Interviewer: The site on this bacterial GRAM domain-containing protein has a phenylalanine in a loop beside its strands. Here are the sequences.

Target: MKTPLAAGETIVKEGGANLQHDLESVGGRLFLTTHRLIFESHALNVQTGVTILPLFAITEVQRCWTKFLNAIPLANNSVAVTMNQGVTFRFVVFGAPQWVAAIQSRQSPPLS

Starting binder: SMIEVLKEIKKKLEELNEISNEIVAGIKLSKGEKLLMDFFILAIKAIAQDTEEEIEELEKEEQ

Predicted complex (target, then binder):
Amino acid sequence: MKTPLAAGETIVKEGGANLQHDLESVGGRLFLTTHRLIFESHALNVQTGVTILPLFAITEVQRCWTKFLNAIPLANNSVAVTMNQGVTFRFVVFGAPQWVAAIQSRQSPPLS
Amino acid sequence: SMIEVLKEIKKKLEELNEISNEIVAGIKLSKGEKLLMDFFILAIKAIAQDTEEEIEELEKEEQ
């Protein structure tokens, strides 16, 4: 993992993933920490290789269908992560239900 | 057993997926080649999802 962790931040879950962006898919690794969801691309010379999503800024996490060219459904193995500014990131993962559950468990608001 | 076969297949799919992502990241591909590799990579993950679901179904039946 290349991204430095904050004090007290630990990794909870990690795995291989593809970040779907527009019509492109970028391979890398997805990390859930106690504070953030972090994607690090595999690209050897990547200038854009890290996507950092603070958990407090995530408003919705849903399992969704993976689509090729934004049109051809392949499988229900993506995780759609929506940020408080409205942007959605889609990660194609192994074990999408487990990823959704793990992210949601770190987001759970205090019971009121 | 079928569960052991499917687990090995899933492991091979995960390995193939990583190799494919490294190829895409590490060498120059034409736009058409990149598109094909993107589809291939996404298809591998889709098949692995199906394989995992079959493993889970079979393990549930053994309970």
């Amino acid at each position: 993992m290349k991204t430095p962790l904050a004090a007290g931040e630990t990794i909870v879950k990690e795995g291989g993933a593809n970040l779907q962006h527009d019509l492109e898919s970028v391979g890398g690794r997805l990390f859930l920490t106690t504070h953030r969801l972090i994607f690090e691309s595999h690209a050897l010379n990547v200038q854009t290789g890290v996507t950092i999503l603070p958990l407090f800024a995530i408003t919705e996490v849903q399992r969704c269908w993976t689509k090729f060219l934004n049109a051809i459904p392949l499988a229900n193995n993506s995780v759609a992560v929506t940020m408080n500014q409205g942007v959605t990131f889609r990660f194609v993962v192994f074990g999408a239900p487990q990823w959704v559950a793990a992210i949601q468990s770190r987001q759970s608001p205090p019971l009121s | 057993s079928m569960i052991e076969v499917l687990k090995e297949i899933k492991k091979k799919l995960e390995e193939l997926n990583e190799i494919s992502n490294e190829i895409v990241a590490g060498i120059k591909l034409s736009k058409g080649e990149k598109l094909l590799m993107d589809f291939f990579i996404l298809a591998i993950k889709a098949i692995a999802q199906d394989t995992e679901e079959e493993i889970e179904e079979l393990e549930k039946e053994e309970q």

Where does the binder sit?

Designer: Its first and second helices both meet that residue, target Phe94, and the second also reaches target Phe68 and Leu74. All structures and outcomes here are computed, without experimental confirmation. Replacements are always in the binder, and each round is compared with the baseline, the best design so far.

Interviewer: Leu35 rests against target Phe68 and Leu69, and Gln49 against target Asn77. What's the effect of Leu35 to His with Gln49 to Arg?

Designer: Negative, as predicted. No reliable pose emerges. Histidine may suit that greasy patch poorly, and arginine may repel nearby target Arg63.

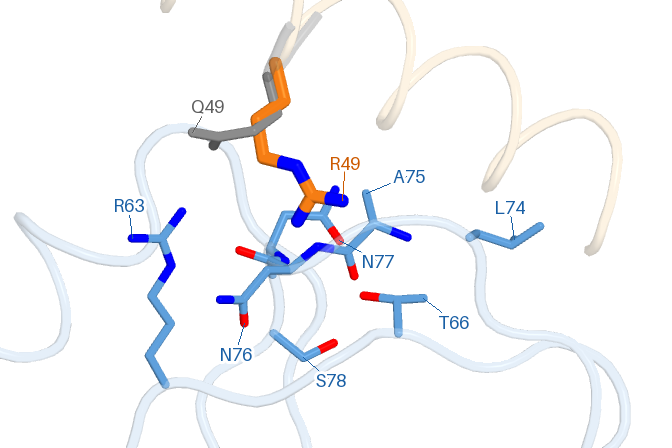
Gln49 to Arg, laid onto the earlier pose near target Arg63 and Asn77, with the old side chain gray, the new orange and target residues blue. These views use one predicted model apiece and draw its polar contacts as dashes; some don't hold up in repeat predictions, and the text doesn't count them.

Interviewer: Glu18 grazes target His42, while Ala25 sits against target His42 and Ala43. Do Glu18 to Asp and Ala25 to Met reduce affinity?

Designer: Yes, predicted affinity decreases, and the placement becomes uncertain. Methionine may be too large for alanine's space.

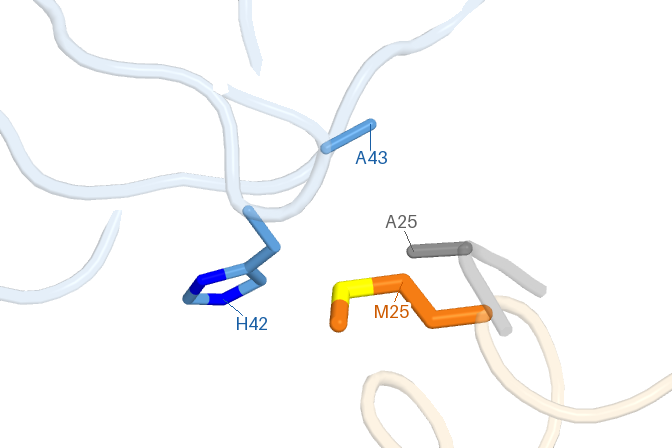
Ala25 to Met beside target His42 and Ala43.

Interviewer: Asn21 hydrogen-bonds to target Asn18 and contacts target Gly27 and His42. Is complex formation favoured or disfavoured by Asn21 to Asp with Glu18 to Tyr?

Designer: Neither; modelled formation is about the same, so the baseline stays. Tyr18 finds no lasting partner and Asp21 keeps only target His42, suggesting the hydrogen bond is dispensable here.

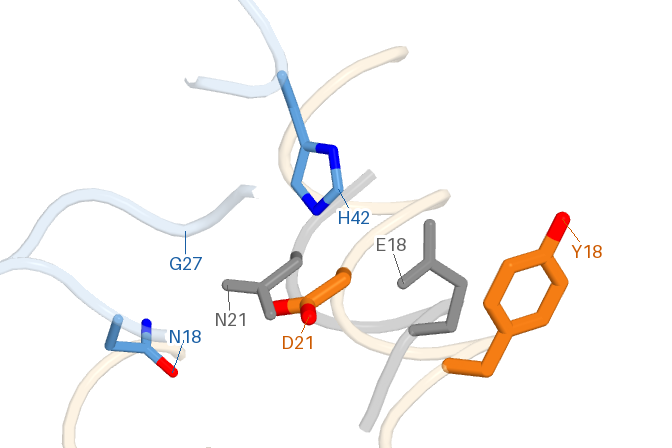
Asn21 to Asp and Glu18 to Tyr near target Asn18, Gly27 and His42.

Interviewer: Ile41 only brushes target Asn18, as Glu18 does target His42. What happens with Glu18 to Gln and Ile41 to Lys?

Designer: Computed affinity falls, with no dependable pose. Such faint original contacts don't explain the decline.

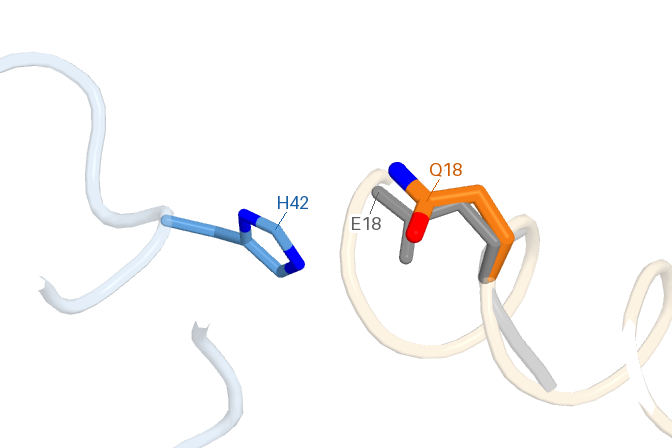
Glu18 to Gln, laid onto the earlier pose beside target His42.

Interviewer: Asn17 lies against target Phe94, and Asn21 bonds to target Asn18. Should Asn17 to Phe with Asn21 to Glu improve the binder?

Designer: No, expect a decline. The docking is unresolved; perhaps the larger side chains crowd the first helix against the target.

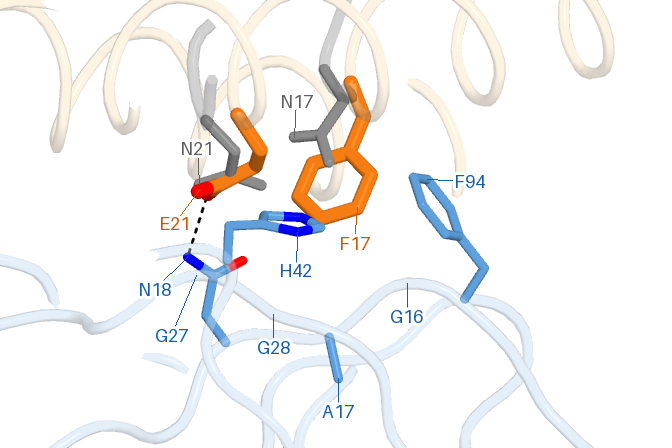
Asn21 to Glu and Asn17 to Phe near target Asn18, His42 and Phe94.

Interviewer: Lys34 hydrogen-bonds to target Ser25's backbone. Lys45 touches target Ala17, Asn18, Val92 and Phe94, with a backbone hydrogen bond to target Asn77. What's the effect of Lys34 to Asn and Lys45 to Leu?

Designer: Negative in the prediction, without a trustworthy pose. Both shorter side chains may lack the necessary reach.

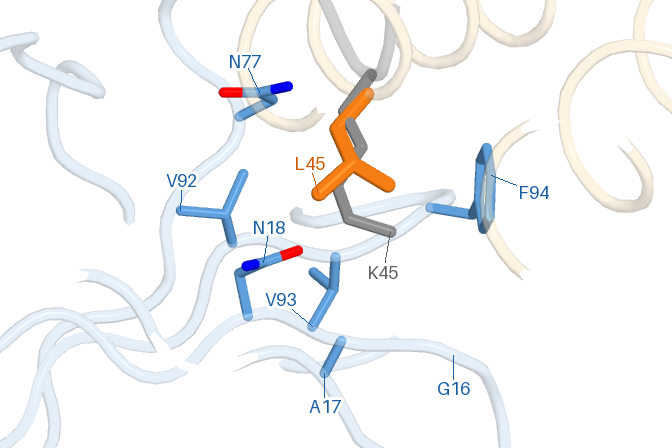
Lys45 to Leu among target Ala17, Asn18, Val92 and Phe94.

Interviewer: Glu14 meets target Phe94, and Phe39 meets target Phe68. Do Glu14 to Tyr and Phe39 to Thr reduce affinity?

Designer: Yes, modelled affinity decreases, and the binder has no clear placement. Losing the contact between aromatic rings is one plausible cause.

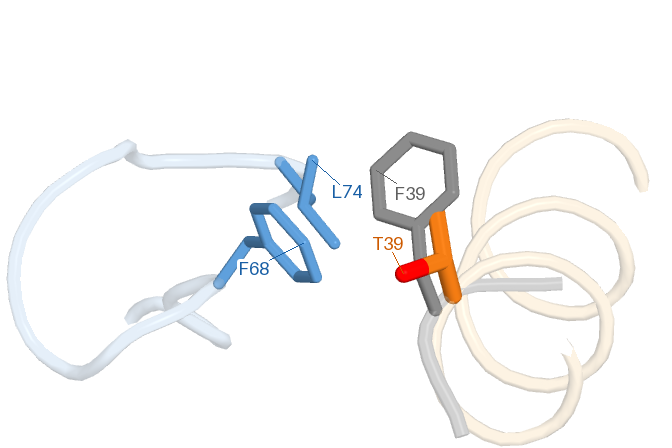
Phe39 to Thr near target Phe68 and Leu74.

Interviewer: Is the complex favoured by Glu18 to Gln, at the edge of target His42, with Gln49 to Gly, beside target Asn77?

Designer: It's predicted to be disfavoured, and the pose is uncertain. Glycine removes the contacting side chain and may loosen the helix, though Gln18 could contribute too.

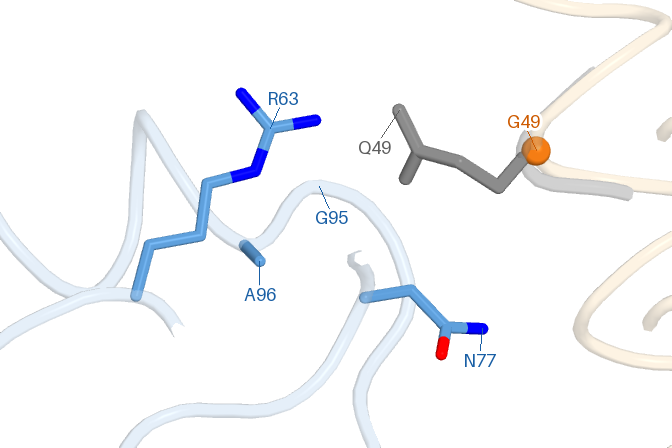
Gln49 to Gly near target Arg63 and Asn77.

Interviewer: Ile44 has no consistent target contact, and Gln49 touches target Asn77. What happens with Ile44 to Val and Gln49 to Met?

Designer: Predicted affinity rises, and both replacements enter the baseline. Met49 contacts target Asn76 and Asn77, while Val44 still has no partner. Binder Glu22 gains target His42, and binder Glu53 loses its salt bridge to target Arg63. Methionine's flexible, nonpolar chain probably fits this loop better, although its effect isn't isolated.

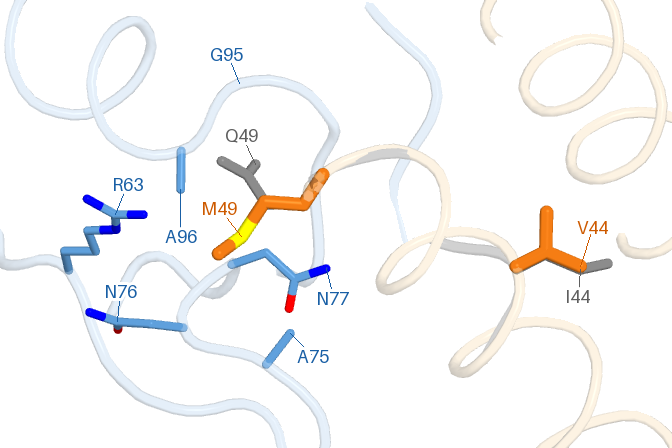
Gln49 to Met and Ile44 to Val, with target Ala75, Asn76 and Asn77.

Interviewer: Leu42 nestles among target Thr66, Leu74 and Val92, and Glu14 adjoins target Phe94. Should Glu14 to Gln with Leu42 to Met help?

Designer: No, expect a large decline, with no convincing pose. That hollow may need leucine's branched shape, but Gln14 could also be responsible.

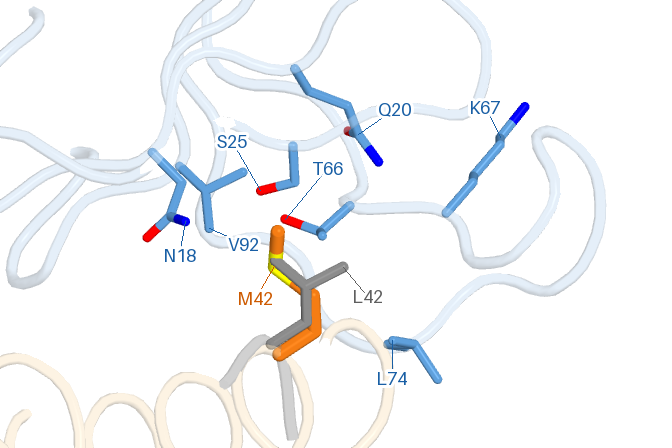
Leu42 to Met among target Thr66, Leu74 and Val92.

Interviewer: Binder Ala43 makes no steady contact, while Met49 lies along target Asn76 and Asn77. What's the effect of Ala43 to Pro and Met49 to Ser?

Designer: Strongly negative in the prediction, leaving the placement unsettled. Proline probably disrupts the second helix, and serine offers the loop little surface.

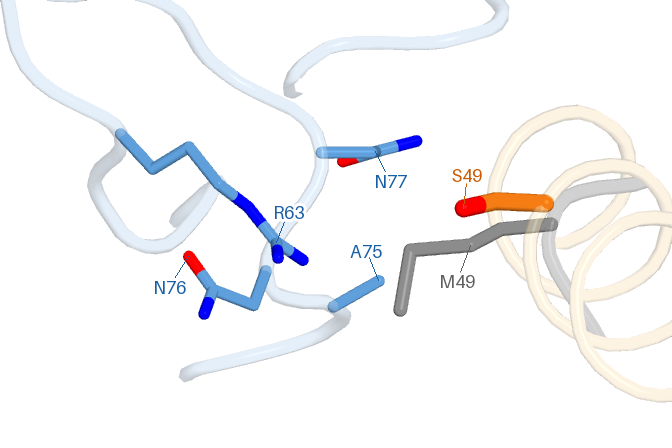
Met49 to Ser near target Ala75, Asn76 and Asn77.

Interviewer: Lys34 bonds to target Ser25, and Leu35 covers target Phe68 and Leu69. Do Lys34 to Gln and Leu35 to Ile reduce affinity?

Designer: Yes, computed affinity decreases. Gln34 has no stable contact, and Ile35 keeps only target Phe68. Shorter reach and different branching likely explain those losses.

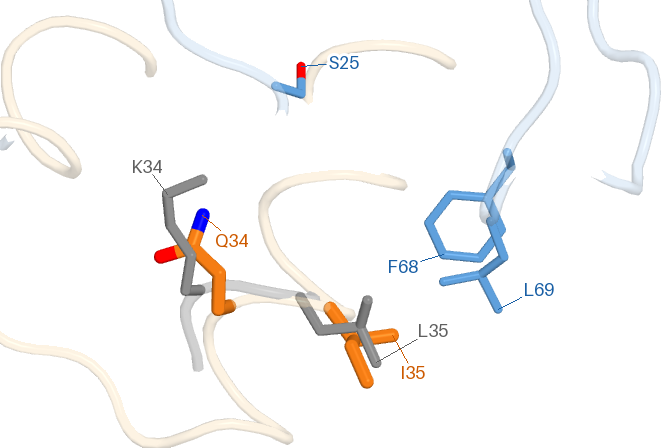
Leu35 to Ile and Lys34 to Gln near target Ser25, Phe68 and Leu69.

Interviewer: Is the complex favoured by Lys34 to Glu, at target Ser25, with Phe39 to Ile, at target Phe68?

Designer: Heavily disfavoured, by prediction, with no reliable docking. Glutamate can't donate lysine's hydrogen bond, and isoleucine lacks the ring; either could matter.

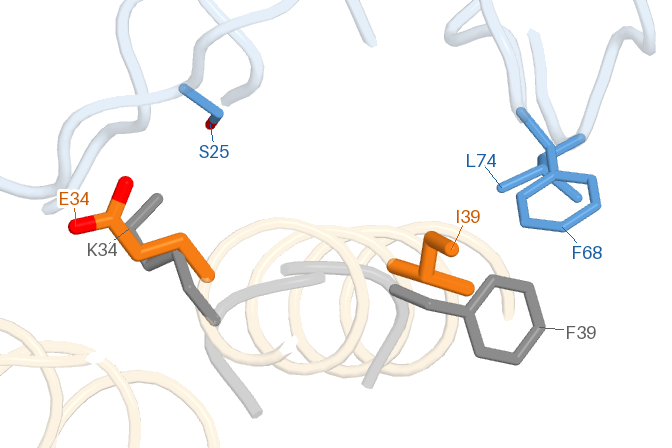
Phe39 to Ile and Lys34 to Glu near target Ser25, Phe68 and Leu74.

Interviewer: What happens with Leu35 to Gln, against target Phe68 and Leu69, and Ile41 to Thr, skimming target Asn18?

Designer: Modelled affinity falls, and the pose is doubtful. As with histidine earlier, a polar residue at 35 probably suits its hydrophobic neighbours poorly.

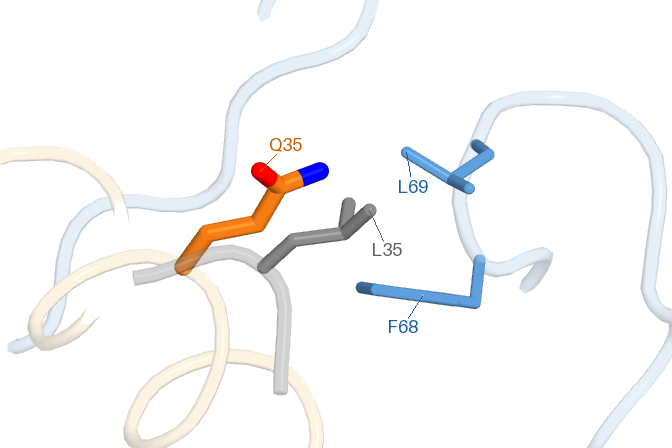
Leu35 to Gln beside target Phe68 and Leu69.

Interviewer: Lys45 now hydrogen-bonds to target Asn18 and touches target Val92, Val93 and Phe94. Ala48 also touches target Phe94. Should Lys45 to Phe with Ala48 to Gly help?

Designer: Yes, a large improvement is expected, and both join the baseline. Phe45 contacts target Ala17, Asn18, Val92, Val93 and Phe94, and its backbone bonds to target Asn77. Gly48 just skims target Phe94. Binder Leu13 gains target Phe94, binder Leu42 gains target Phe68, and binder Glu52 hydrogen-bonds to target Gly95's backbone. The ring plausibly fills a largely nonpolar pocket while glycine makes room, but their contributions can't be separated.

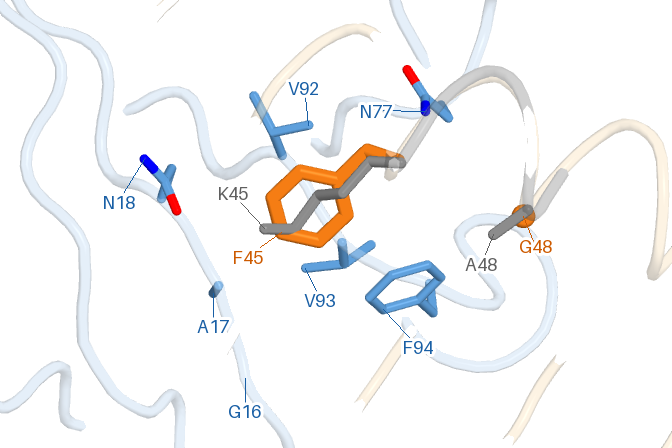
Lys45 to Phe and Ala48 to Gly near target Asn18, Val92 and Phe94.

Interviewer: Met49 now spans target Ala75, Asn76 and Asn77, and Glu14 still meets target Phe94. What's the effect of Glu14 to Gln with Met49 to Gln?

Designer: Sharply negative, as modelled. Gln14 keeps target Phe94, but Gln49 retains only target Asn77. Binder Leu13 and Glu52 lose their new contacts, while binder Glu18 gains one with target Arg29. Reduced loop coverage may be the cause, though Gln14 appeared in an earlier steep decline too.

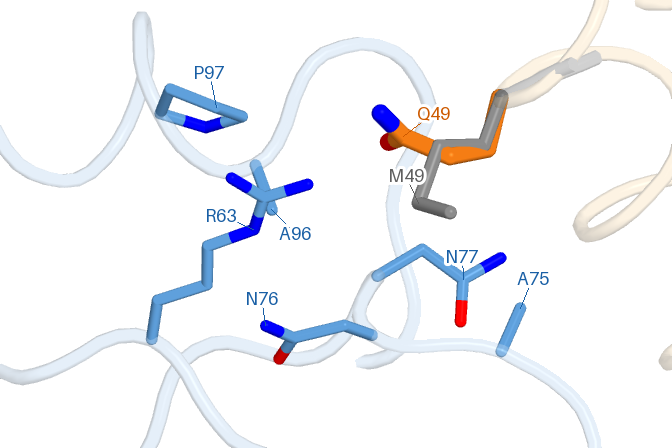
Met49 to Gln near target Ala75, Asn76 and Asn77.

Interviewer: Leu13 touches target Phe94, and Phe45 occupies the adjoining pocket. Do Leu13 to Lys and Phe45 to Trp reduce affinity?

Designer: Yes, predicted affinity drops steeply, with no credible pose. Tryptophan may overfill the pocket, and lysine puts charge where a hydrophobic contact was.

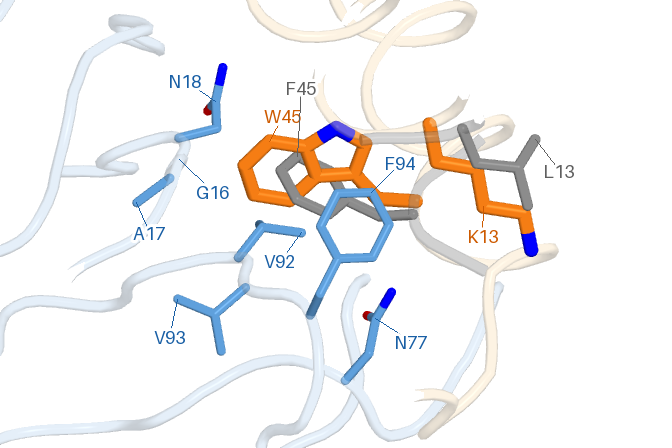
Phe45 to Trp and Leu13 to Lys near target Val92, Val93 and Phe94.

Interviewer: Lys34 bonds to target Ser25, and Asp38 lightly touches target Ser25 and Phe68. Is the complex favoured by Lys34 to Arg with Asp38 to Gln?

Designer: Neither favoured nor disfavoured in the prediction, so the baseline stands. Arg34 has no persistent contact, but Gln38 takes over the hydrogen bond to target Ser25's backbone, which may compensate.

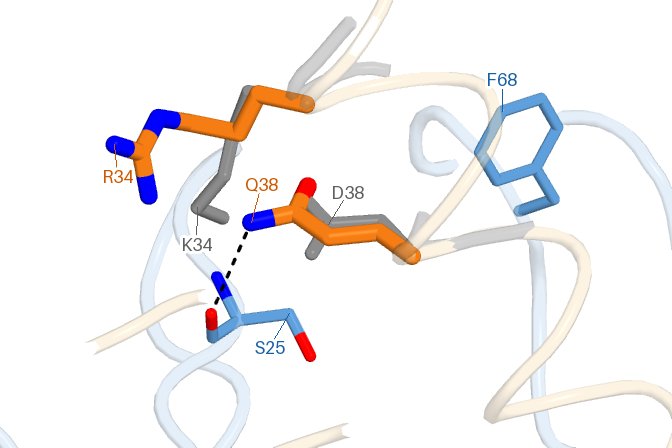
Asp38 to Gln and Lys34 to Arg near target Ser25 and Phe68.

Interviewer: Which design is best overall?

Designer: The one carrying Ile44 to Val, Lys45 to Phe, Ala48 to Gly and Gln49 to Met. Its modelled interface is confident, and it is predicted to bind far better than the start.

Final binder: SMIEVLKEIKKKLEELNEISNEIVAGIKLSKGEKLLMDFFILAVFAIGMDTEEEIEELEKEEQ

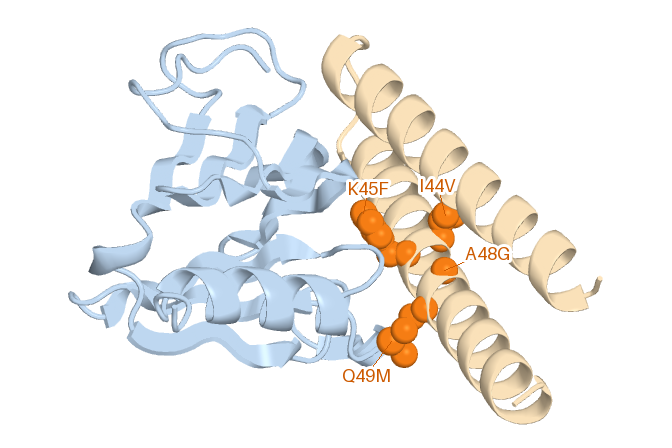
The final complex, with the target pale blue, the binder pale orange and side chains differing from the start as orange spheres.

Interviewer: What does this target want from a binder?

Designer: The predictions favour a largely hydrophobic second helix: Leu35 and Phe39 against target Phe68, Leu42 between target Leu74 and Val92, Phe45 beside target Phe94, accompanied by Gly48, and Met49 along the target's Asn76 loop. On the first helix, they favour Leu13, Glu14 and Asn17 around target Phe94, and a small residue at 25. A hydrogen-bond donor for target Ser25's backbone seems useful, from binder position 34 or 38.

Since replacements come in pairs, the cautions are inferences. The predictions argue against polar residues at 35, losing the ring at 39, proline within the second helix, tryptophan at 45, and small or polar residues at 49.